A nanobody against a Mucorales thioredoxin-like protein

The starting design was a 113-residue nanobody (VHH), modelled against a thioredoxin-like protein from Mucorales and bound mainly through CDR2. No binding was measured: all structures and outcomes here are computed predictions. Numbering is sequential along each chain.

Target sequence: MSHPLIVFSKTYCPYSKKAKAILDSFDYSSPYHIVEVDLRDDGDKVKQALGEISGRYTFPNVFVQGTSIGGASEIESMHQQDQLTALLRSEGIIT

Starting design: QVQLVESGGGLVQPGRSLRLSCAASGYTISGKIVAWYRQAPGKQRELVASIFLRGGTYYADSVKGRFTISRDNGKNTVYLQMNSLKPEDTAVYYCNVAVDDYWGQGTQVTVSS

Computed backbone of the complex, before any changes:
Amino acid sequence: MSHPLIVFSKTYCPYSKKAKAILDSFDYSSPYHIVEVDLRDDGDKVKQALGEISGRYTFPNVFVQGTSIGGASEIESMHQQDQLTALLRSEGIIT
Amino acid sequence: QVQLVESGGGLVQPGRSLRLSCAASGYTISGKIVAWYRQAPGKQRELVASIFLRGGTYYADSVKGRFTISRDNGKNTVYLQMNSLKPEDTAVYYCNVAVDDYWGQGTQVTVSS
């Protein structure tokens, strides 16, 4: 709610690293939020909750305004097509 | 079961308009990223337009100013209004839900004099 962009991630996952690297290329007025699920004691519960909310049980899982916009493949595709910039701007996350 | 059904295609003369519809069933398109793609024979499928979570949009340069994507949440349907059609717009048009990778069967648009 107070975090319009959240990345659910695993610290060693190459796909999670790729998604974060893409998102890091933008200028944010406030840093986006990262949840490293592999560092949490309740990580399995978080994974289950994300699956119930989004239908995605894999990582990364990127949320904008409370809705999953996908993982690394979806983020990369949107970025390569200039969709990601338009999405983030339309949601007020970047200027 | 999720279905995306495109309709509204046809044969039209250059300069005319068509409105495509993508009706979803078994899936709520409100708050989702929905896109139109097109594929001409022998060419790669290309992104045409997207509508984002809260109504922001994206258009490919080749259609910007001529095409408008919109969503009617009450009908669970996304539209593509295509104005000033050109022969290069000839393609099969597909509706797609980007995140969950659902695709419609496509609707043919042919622009020919």

In CDR2, Phe52 and Leu53 covered target Val64, Thr67, Ala86 and Leu87, while Arg54 formed a salt bridge with target Glu91. Ser50 and Tyr58 hydrogen-bonded to target Gln83 and the Gln81 backbone, respectively. Ile33 in CDR1 and Val99 in CDR3 both rested on target Ile69. Each mutant was built on and compared with the best design so far, called the working design.

Leu53→Gln changed the CDR2 residue lying against target Val64, Thr67 and Leu87. The predicted effect was negative. The mutant could not be placed with confidence, perhaps because a polar amide is a poor cover for this largely nonpolar patch.

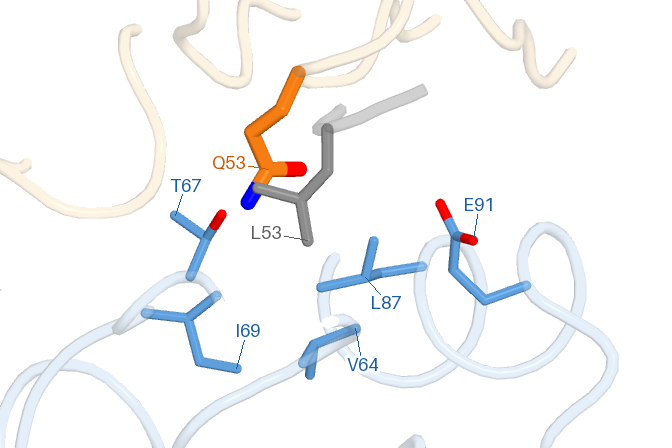
Leu53→Gln near target Val64, Thr67 and Leu87, with the old side chain gray, the new one orange and target residues blue. In every panel, a dashed line is a polar contact in that particular model; the text goes by what most predictions agree on, which may be fewer bonds.

Leu53→Arg + Arg54→Tyr replaced that same leucine and the arginine that touched target Gln65 and paired with Glu91. The mutant ranked far worse and had no reliable pose. Putting a charge on the nonpolar patch and removing the salt bridge could each have contributed.

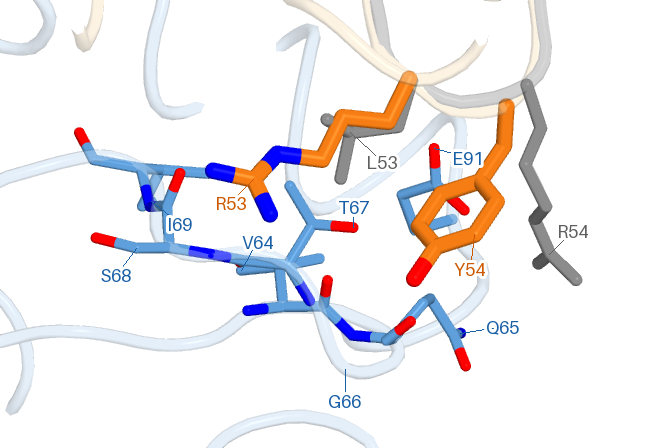
Leu53→Arg + Arg54→Tyr overlaid on the earlier pose, near target Val64, Gln65, Thr67 and Glu91.

Val99→Leu lengthened the CDR3 side chain resting on target Ile69. It was predicted to be deleterious. No dependable binding mode emerged; leucine is also hydrophobic, so its extra length may have been the difficulty.

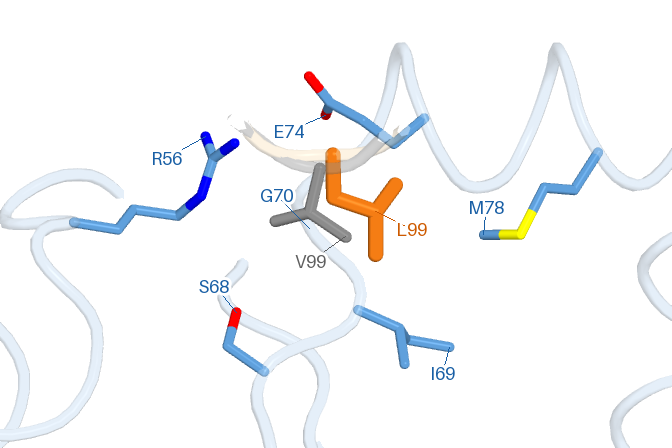
Val99→Leu overlaid on the earlier pose, near target Ile69, Glu74 and Met78.

Leu53→Phe put an aromatic ring where leucine met target Val64, Thr67 and Leu87. The modelled interaction got much stronger, and this became the working design. Phe53 touched the same residues, probably covering them more fully with its broad face. Nearby, Phe52 reached target Ser90 and Arg54 gained a hydrogen bond to target Gln65, while framework Leu47 left target Gln81.

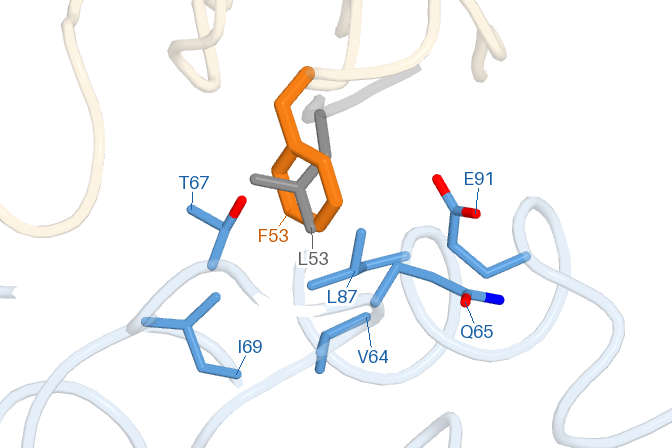
Leu53→Phe near target Val64, Thr67, Ile69 and Leu87.

Phe53→His exchanged the ring on target Val64, Thr67 and Leu87 for a smaller, polar one. This was predicted to diminish binding. His53 hydrogen-bonded to the Val64 backbone but no longer reached Leu87, and Arg54 lost its hydrogen bond to target Gln65. Nonpolar coverage seemed to be worth more here than the new polar contact.

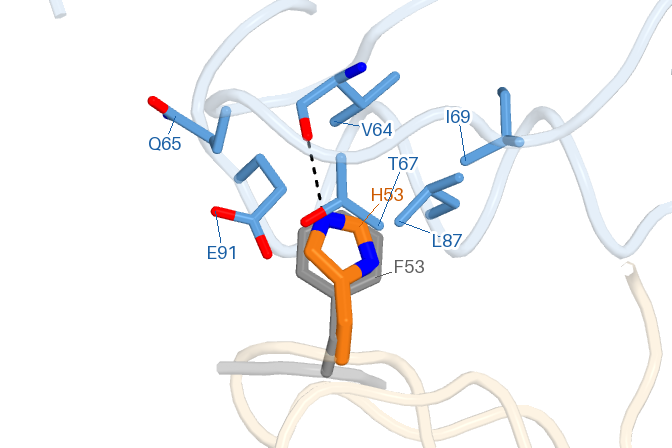
Phe53→His near target Val64, Thr67 and Leu87.

Asp100→Tyr altered a CDR3 residue with no lasting contact to the target. The mutant ranked worse. Tyr100 found no steady partner either, so the contacts did not explain the result.

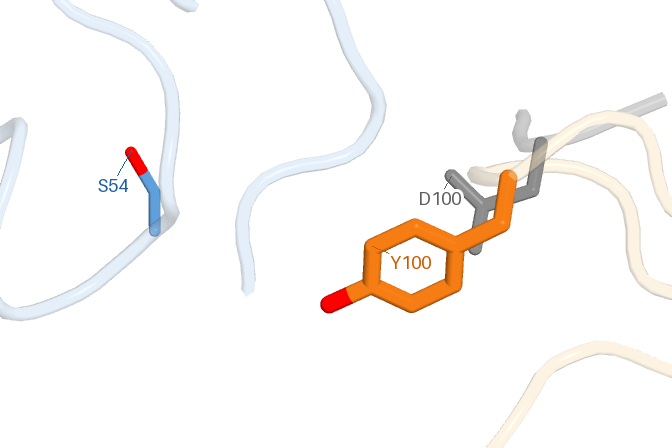
Asp100→Tyr with target Ser54.

Ile33→Val shortened a CDR1 side chain that, in the working design, only grazed target Ile69, Met78, Gln83 and Leu87. The predicted effect was strongly negative, and the pose became uncertain. Despite its light contacts, isoleucine may have filled a space between these residues or supported the neighboring binder loops.

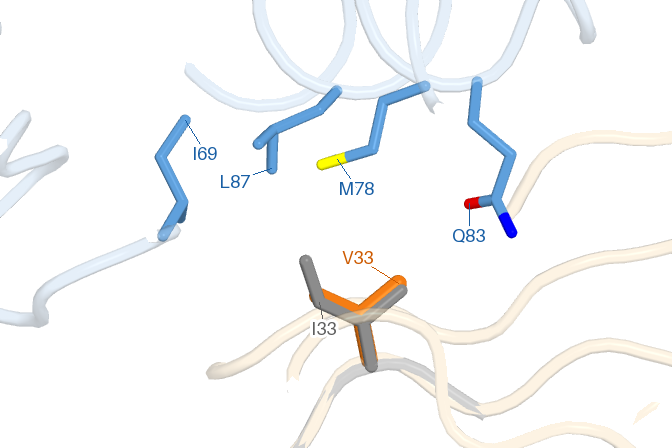
Ile33→Val overlaid on the earlier pose, near target Ile69, Met78, Gln83 and Leu87.

Phe52→His replaced the CDR2 ring lying on target Ala86, Leu87 and Ser90. The modelled interaction got much weaker. His52 stayed on Leu87 and hydrogen-bonded to Ser90 but left Ala86, and binder Ser50 lost its hydrogen bond to target Gln83. These changes did not clearly account for so large an effect.

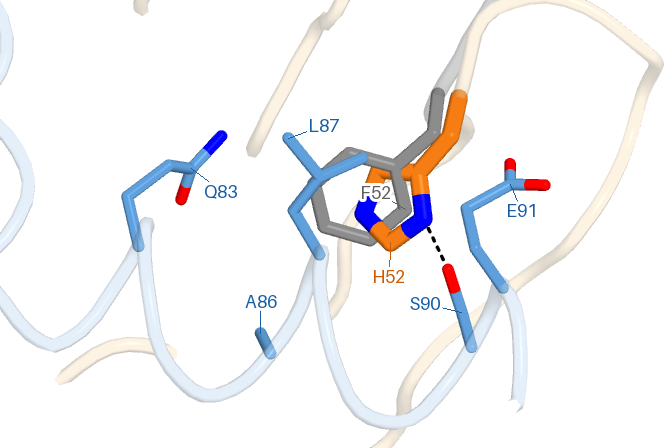
Phe52→His near target Ala86, Leu87 and Ser90.

Phe53→Pro + Arg54→Gly exchanged both the ring on target Val64, Thr67 and Leu87 and the arginine engaging target Gln65 and Glu91. The pair was predicted to be highly deleterious, with no trustworthy pose. Losing both large side chains probably stripped CDR2 of much of its grip, and proline followed by glycine may also have reshaped the loop.

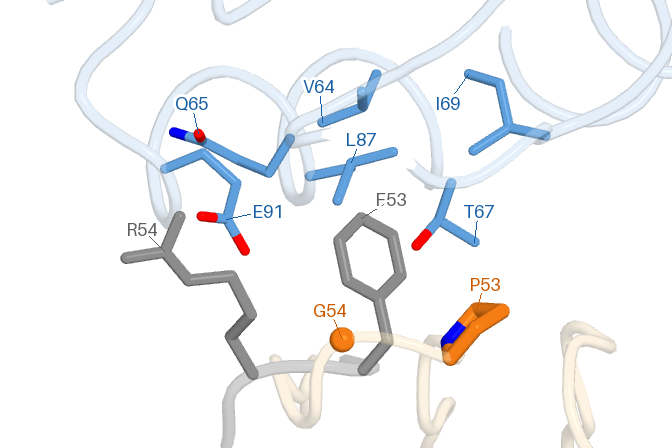
Phe53→Pro + Arg54→Gly near target Val64, Gln65, Leu87 and Glu91.

Ser50→Gly + Phe52→Ile changed the serine hydrogen-bonded to target Gln83 and the ring on target Ala86, Leu87 and Ser90. This mutant ranked far worse. Its placement was unresolved, and the missing hydroxyl could not be separated from the effect of a branched side chain at 52.

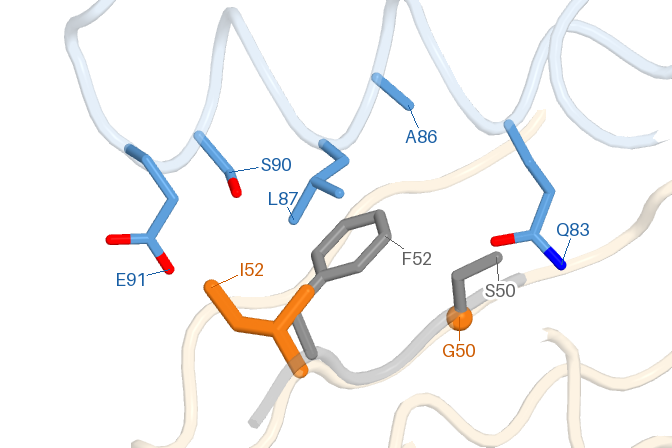
Ser50→Gly + Phe52→Ile overlaid on the earlier pose, near target Gln83, Ala86, Leu87 and Ser90.

Val99→Pro returned to the CDR3 contact with target Ile69. It was predicted to boost binding and was carried forward alongside Phe53. Pro99 kept Ile69 and added target Glu74, while Ile33 settled against target Gln83 and Asp101 hydrogen-bonded to target Ser77. The compact, rigid ring may have held CDR3 in a shape that suited the target helix.

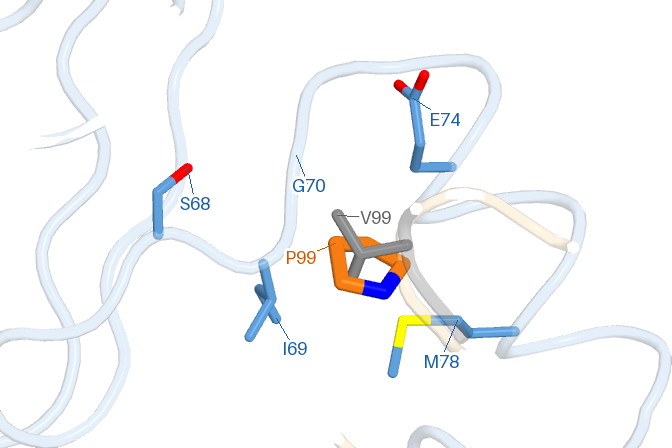
Val99→Pro near target Ile69, Glu74 and Met78.

Phe53→Trp + Arg54→Tyr enlarged the ring on target Val64, Thr67 and Leu87 and replaced the arginine paired with target Glu91. Predicted binding was greatly diminished. Trp53 additionally reached target Ile69, and Tyr54 hydrogen-bonded to target Ser90 and Glu91, but the salt bridge was gone. Binder Ile33 and Ala98 also came away from target Leu87 and Met78, respectively. Either the bulkier ring or the lost charge could have outweighed the new contacts.

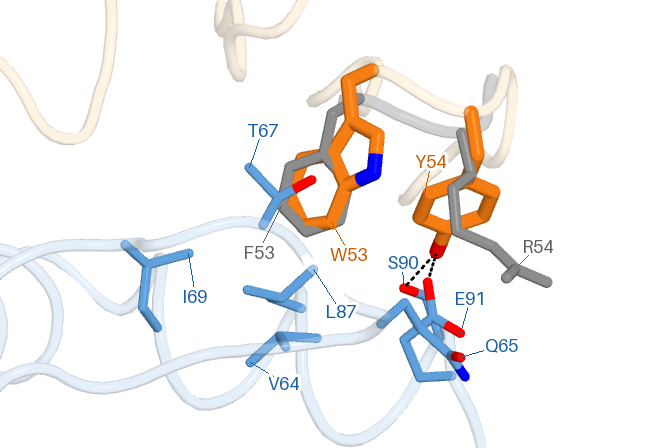
Phe53→Trp + Arg54→Tyr near target Val64, Ile69, Ser90 and Glu91.

Phe52→Asp put a small acid in place of the ring on target Ala86, Leu87 and Ser90. It was predicted to be neutral and was not adopted. Asp52 touched Leu87 and hydrogen-bonded to Ser90, but sat close to the like charge of target Glu91. Arg54 gained packing against Glu91, while Ser50 lost target Gln83 and Phe53 lost Leu87. Gains and losses may have cancelled, though the contacts left it unclear why aspartate fared so differently from histidine.

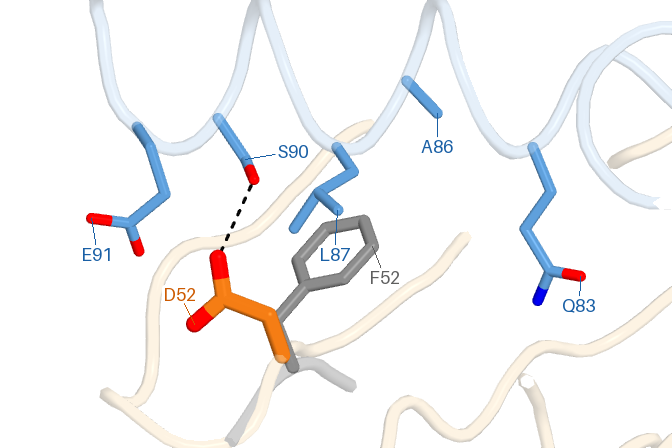
Phe52→Asp near target Leu87, Ser90 and Glu91.

Ser50→His + Phe53→Leu enlarged the hydrogen-bond partner of target Gln83 and restored the original leucine over target Val64, Thr67 and Leu87. The modelled interaction became much weaker, and no clear pose was found. Leucine had already ranked well below phenylalanine, and histidine may have added crowding at 50.

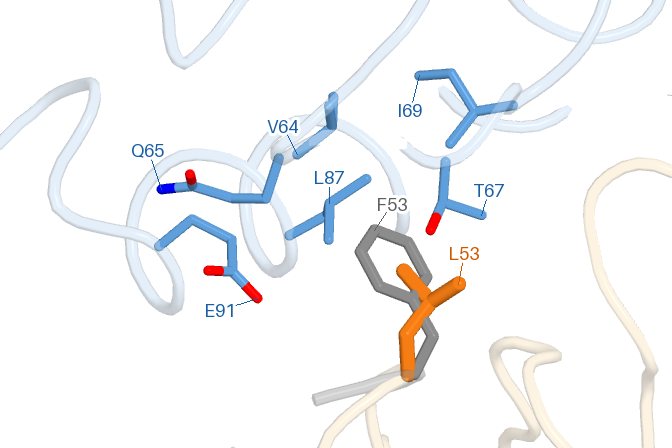
Phe53→Leu, from the Ser50→His + Phe53→Leu mutant, overlaid on the earlier pose near target Val64, Thr67 and Leu87.

Pro99→His replaced the proline tucked against target Ile69 and Glu74. The mutant ranked far worse and lacked a convincing pose. Together with the leucine result, this suggested little room for a longer side chain, although losing proline's backbone constraint may also have mattered.

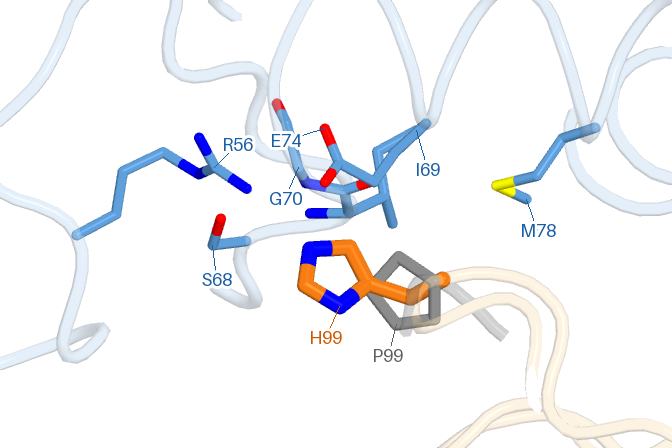
Pro99→His overlaid on the earlier pose, near target Ile69, Glu74 and Met78.

Phe52→Asp + Asp101→Asn changed the ring on target Ala86, Leu87 and Ser90 together with the CDR3 aspartate hydrogen-bonded to target Ser77. The combination was predicted to be beneficial and became the working design. Asp52 behaved as before, while Asn101 hydrogen-bonded to both Ser77 and target Gln81, and binder Trp103 left Gln81. Since Phe52→Asp alone had been neutral, the gain probably came from asparagine, whose uncharged amide can donate as well as accept hydrogen bonds. It was not tested without Asp52, however.

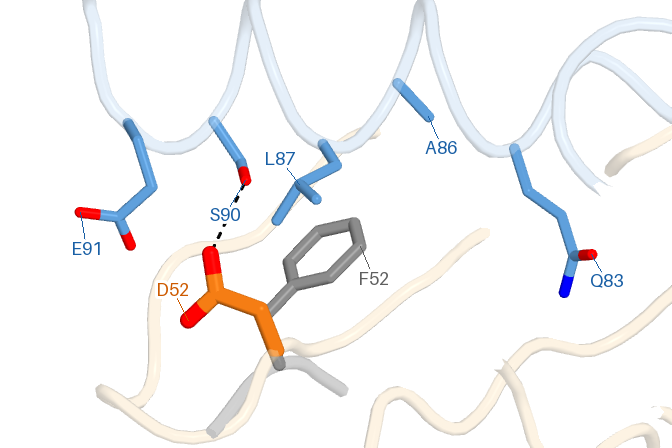
Phe52→Asp, from the Phe52→Asp + Asp101→Asn mutant, near target Leu87, Ser90 and Glu91.

Gly56→Met added a side chain where CDR2 only brushed target Ser90 and Glu91. The predicted effect was negligible, and the working design was retained. Met56 lay against both residues, but Asp52 lost its Ser90 hydrogen bond and its packing on Glu91, so one set of contacts apparently just replaced another.

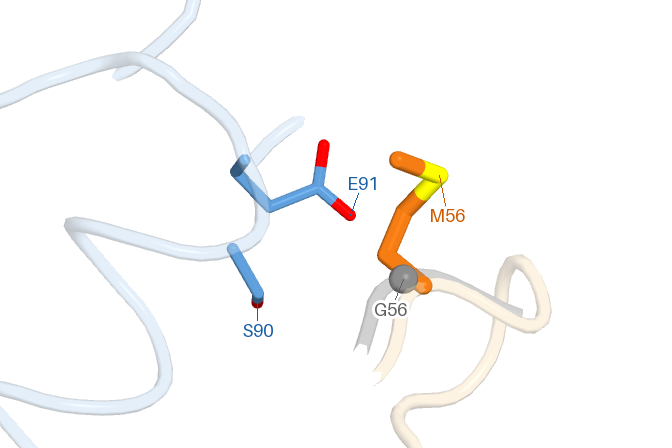
Gly56→Met near target Ser90 and Glu91.

The best design overall carried Phe52→Asp + Leu53→Phe + Val99→Pro + Asp101→Asn. It ranked far better than the start, and its interface was predicted with confidence.

Final design: QVQLVESGGGLVQPGRSLRLSCAASGYTISGKIVAWYRQAPGKQRELVASIDFRGGTYYADSVKGRFTISRDNGKNTVYLQMNSLKPEDTAVYYCNVAPDNYWGQGTQVTVSS

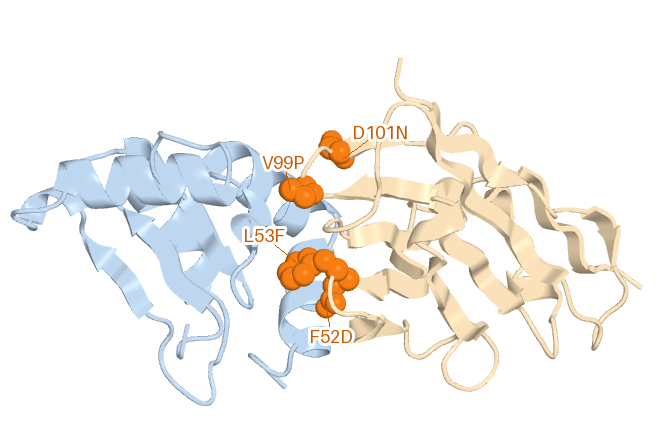
The whole final complex, with the target pale blue, the binder pale orange and side chains that differ from the start as orange spheres.

On this target, the predictions favored nonpolar cover for the patch around Val64, Thr67, Ile69 and Leu87, with polar partners at its rim. Phenylalanine was the best residue tried at binder position 53, and Ile33, which ended against target Leu87, needed its full length. Every mutant lacking Arg54 and its salt bridge to target Glu91 fared badly, as did those lacking Ser50, though all of these carried a second mutation. Position 52 accepted phenylalanine or aspartate. In CDR3, the predictions favored a compact proline at 99 against target Ile69 and Glu74 and, alongside Asp52, an amide at 101 for target Ser77 and Gln81. They argued against polar residues at 53, histidine at 52, longer side chains at 99 and tyrosine at 100, and extra contacts alone were no guarantee of better predicted binding.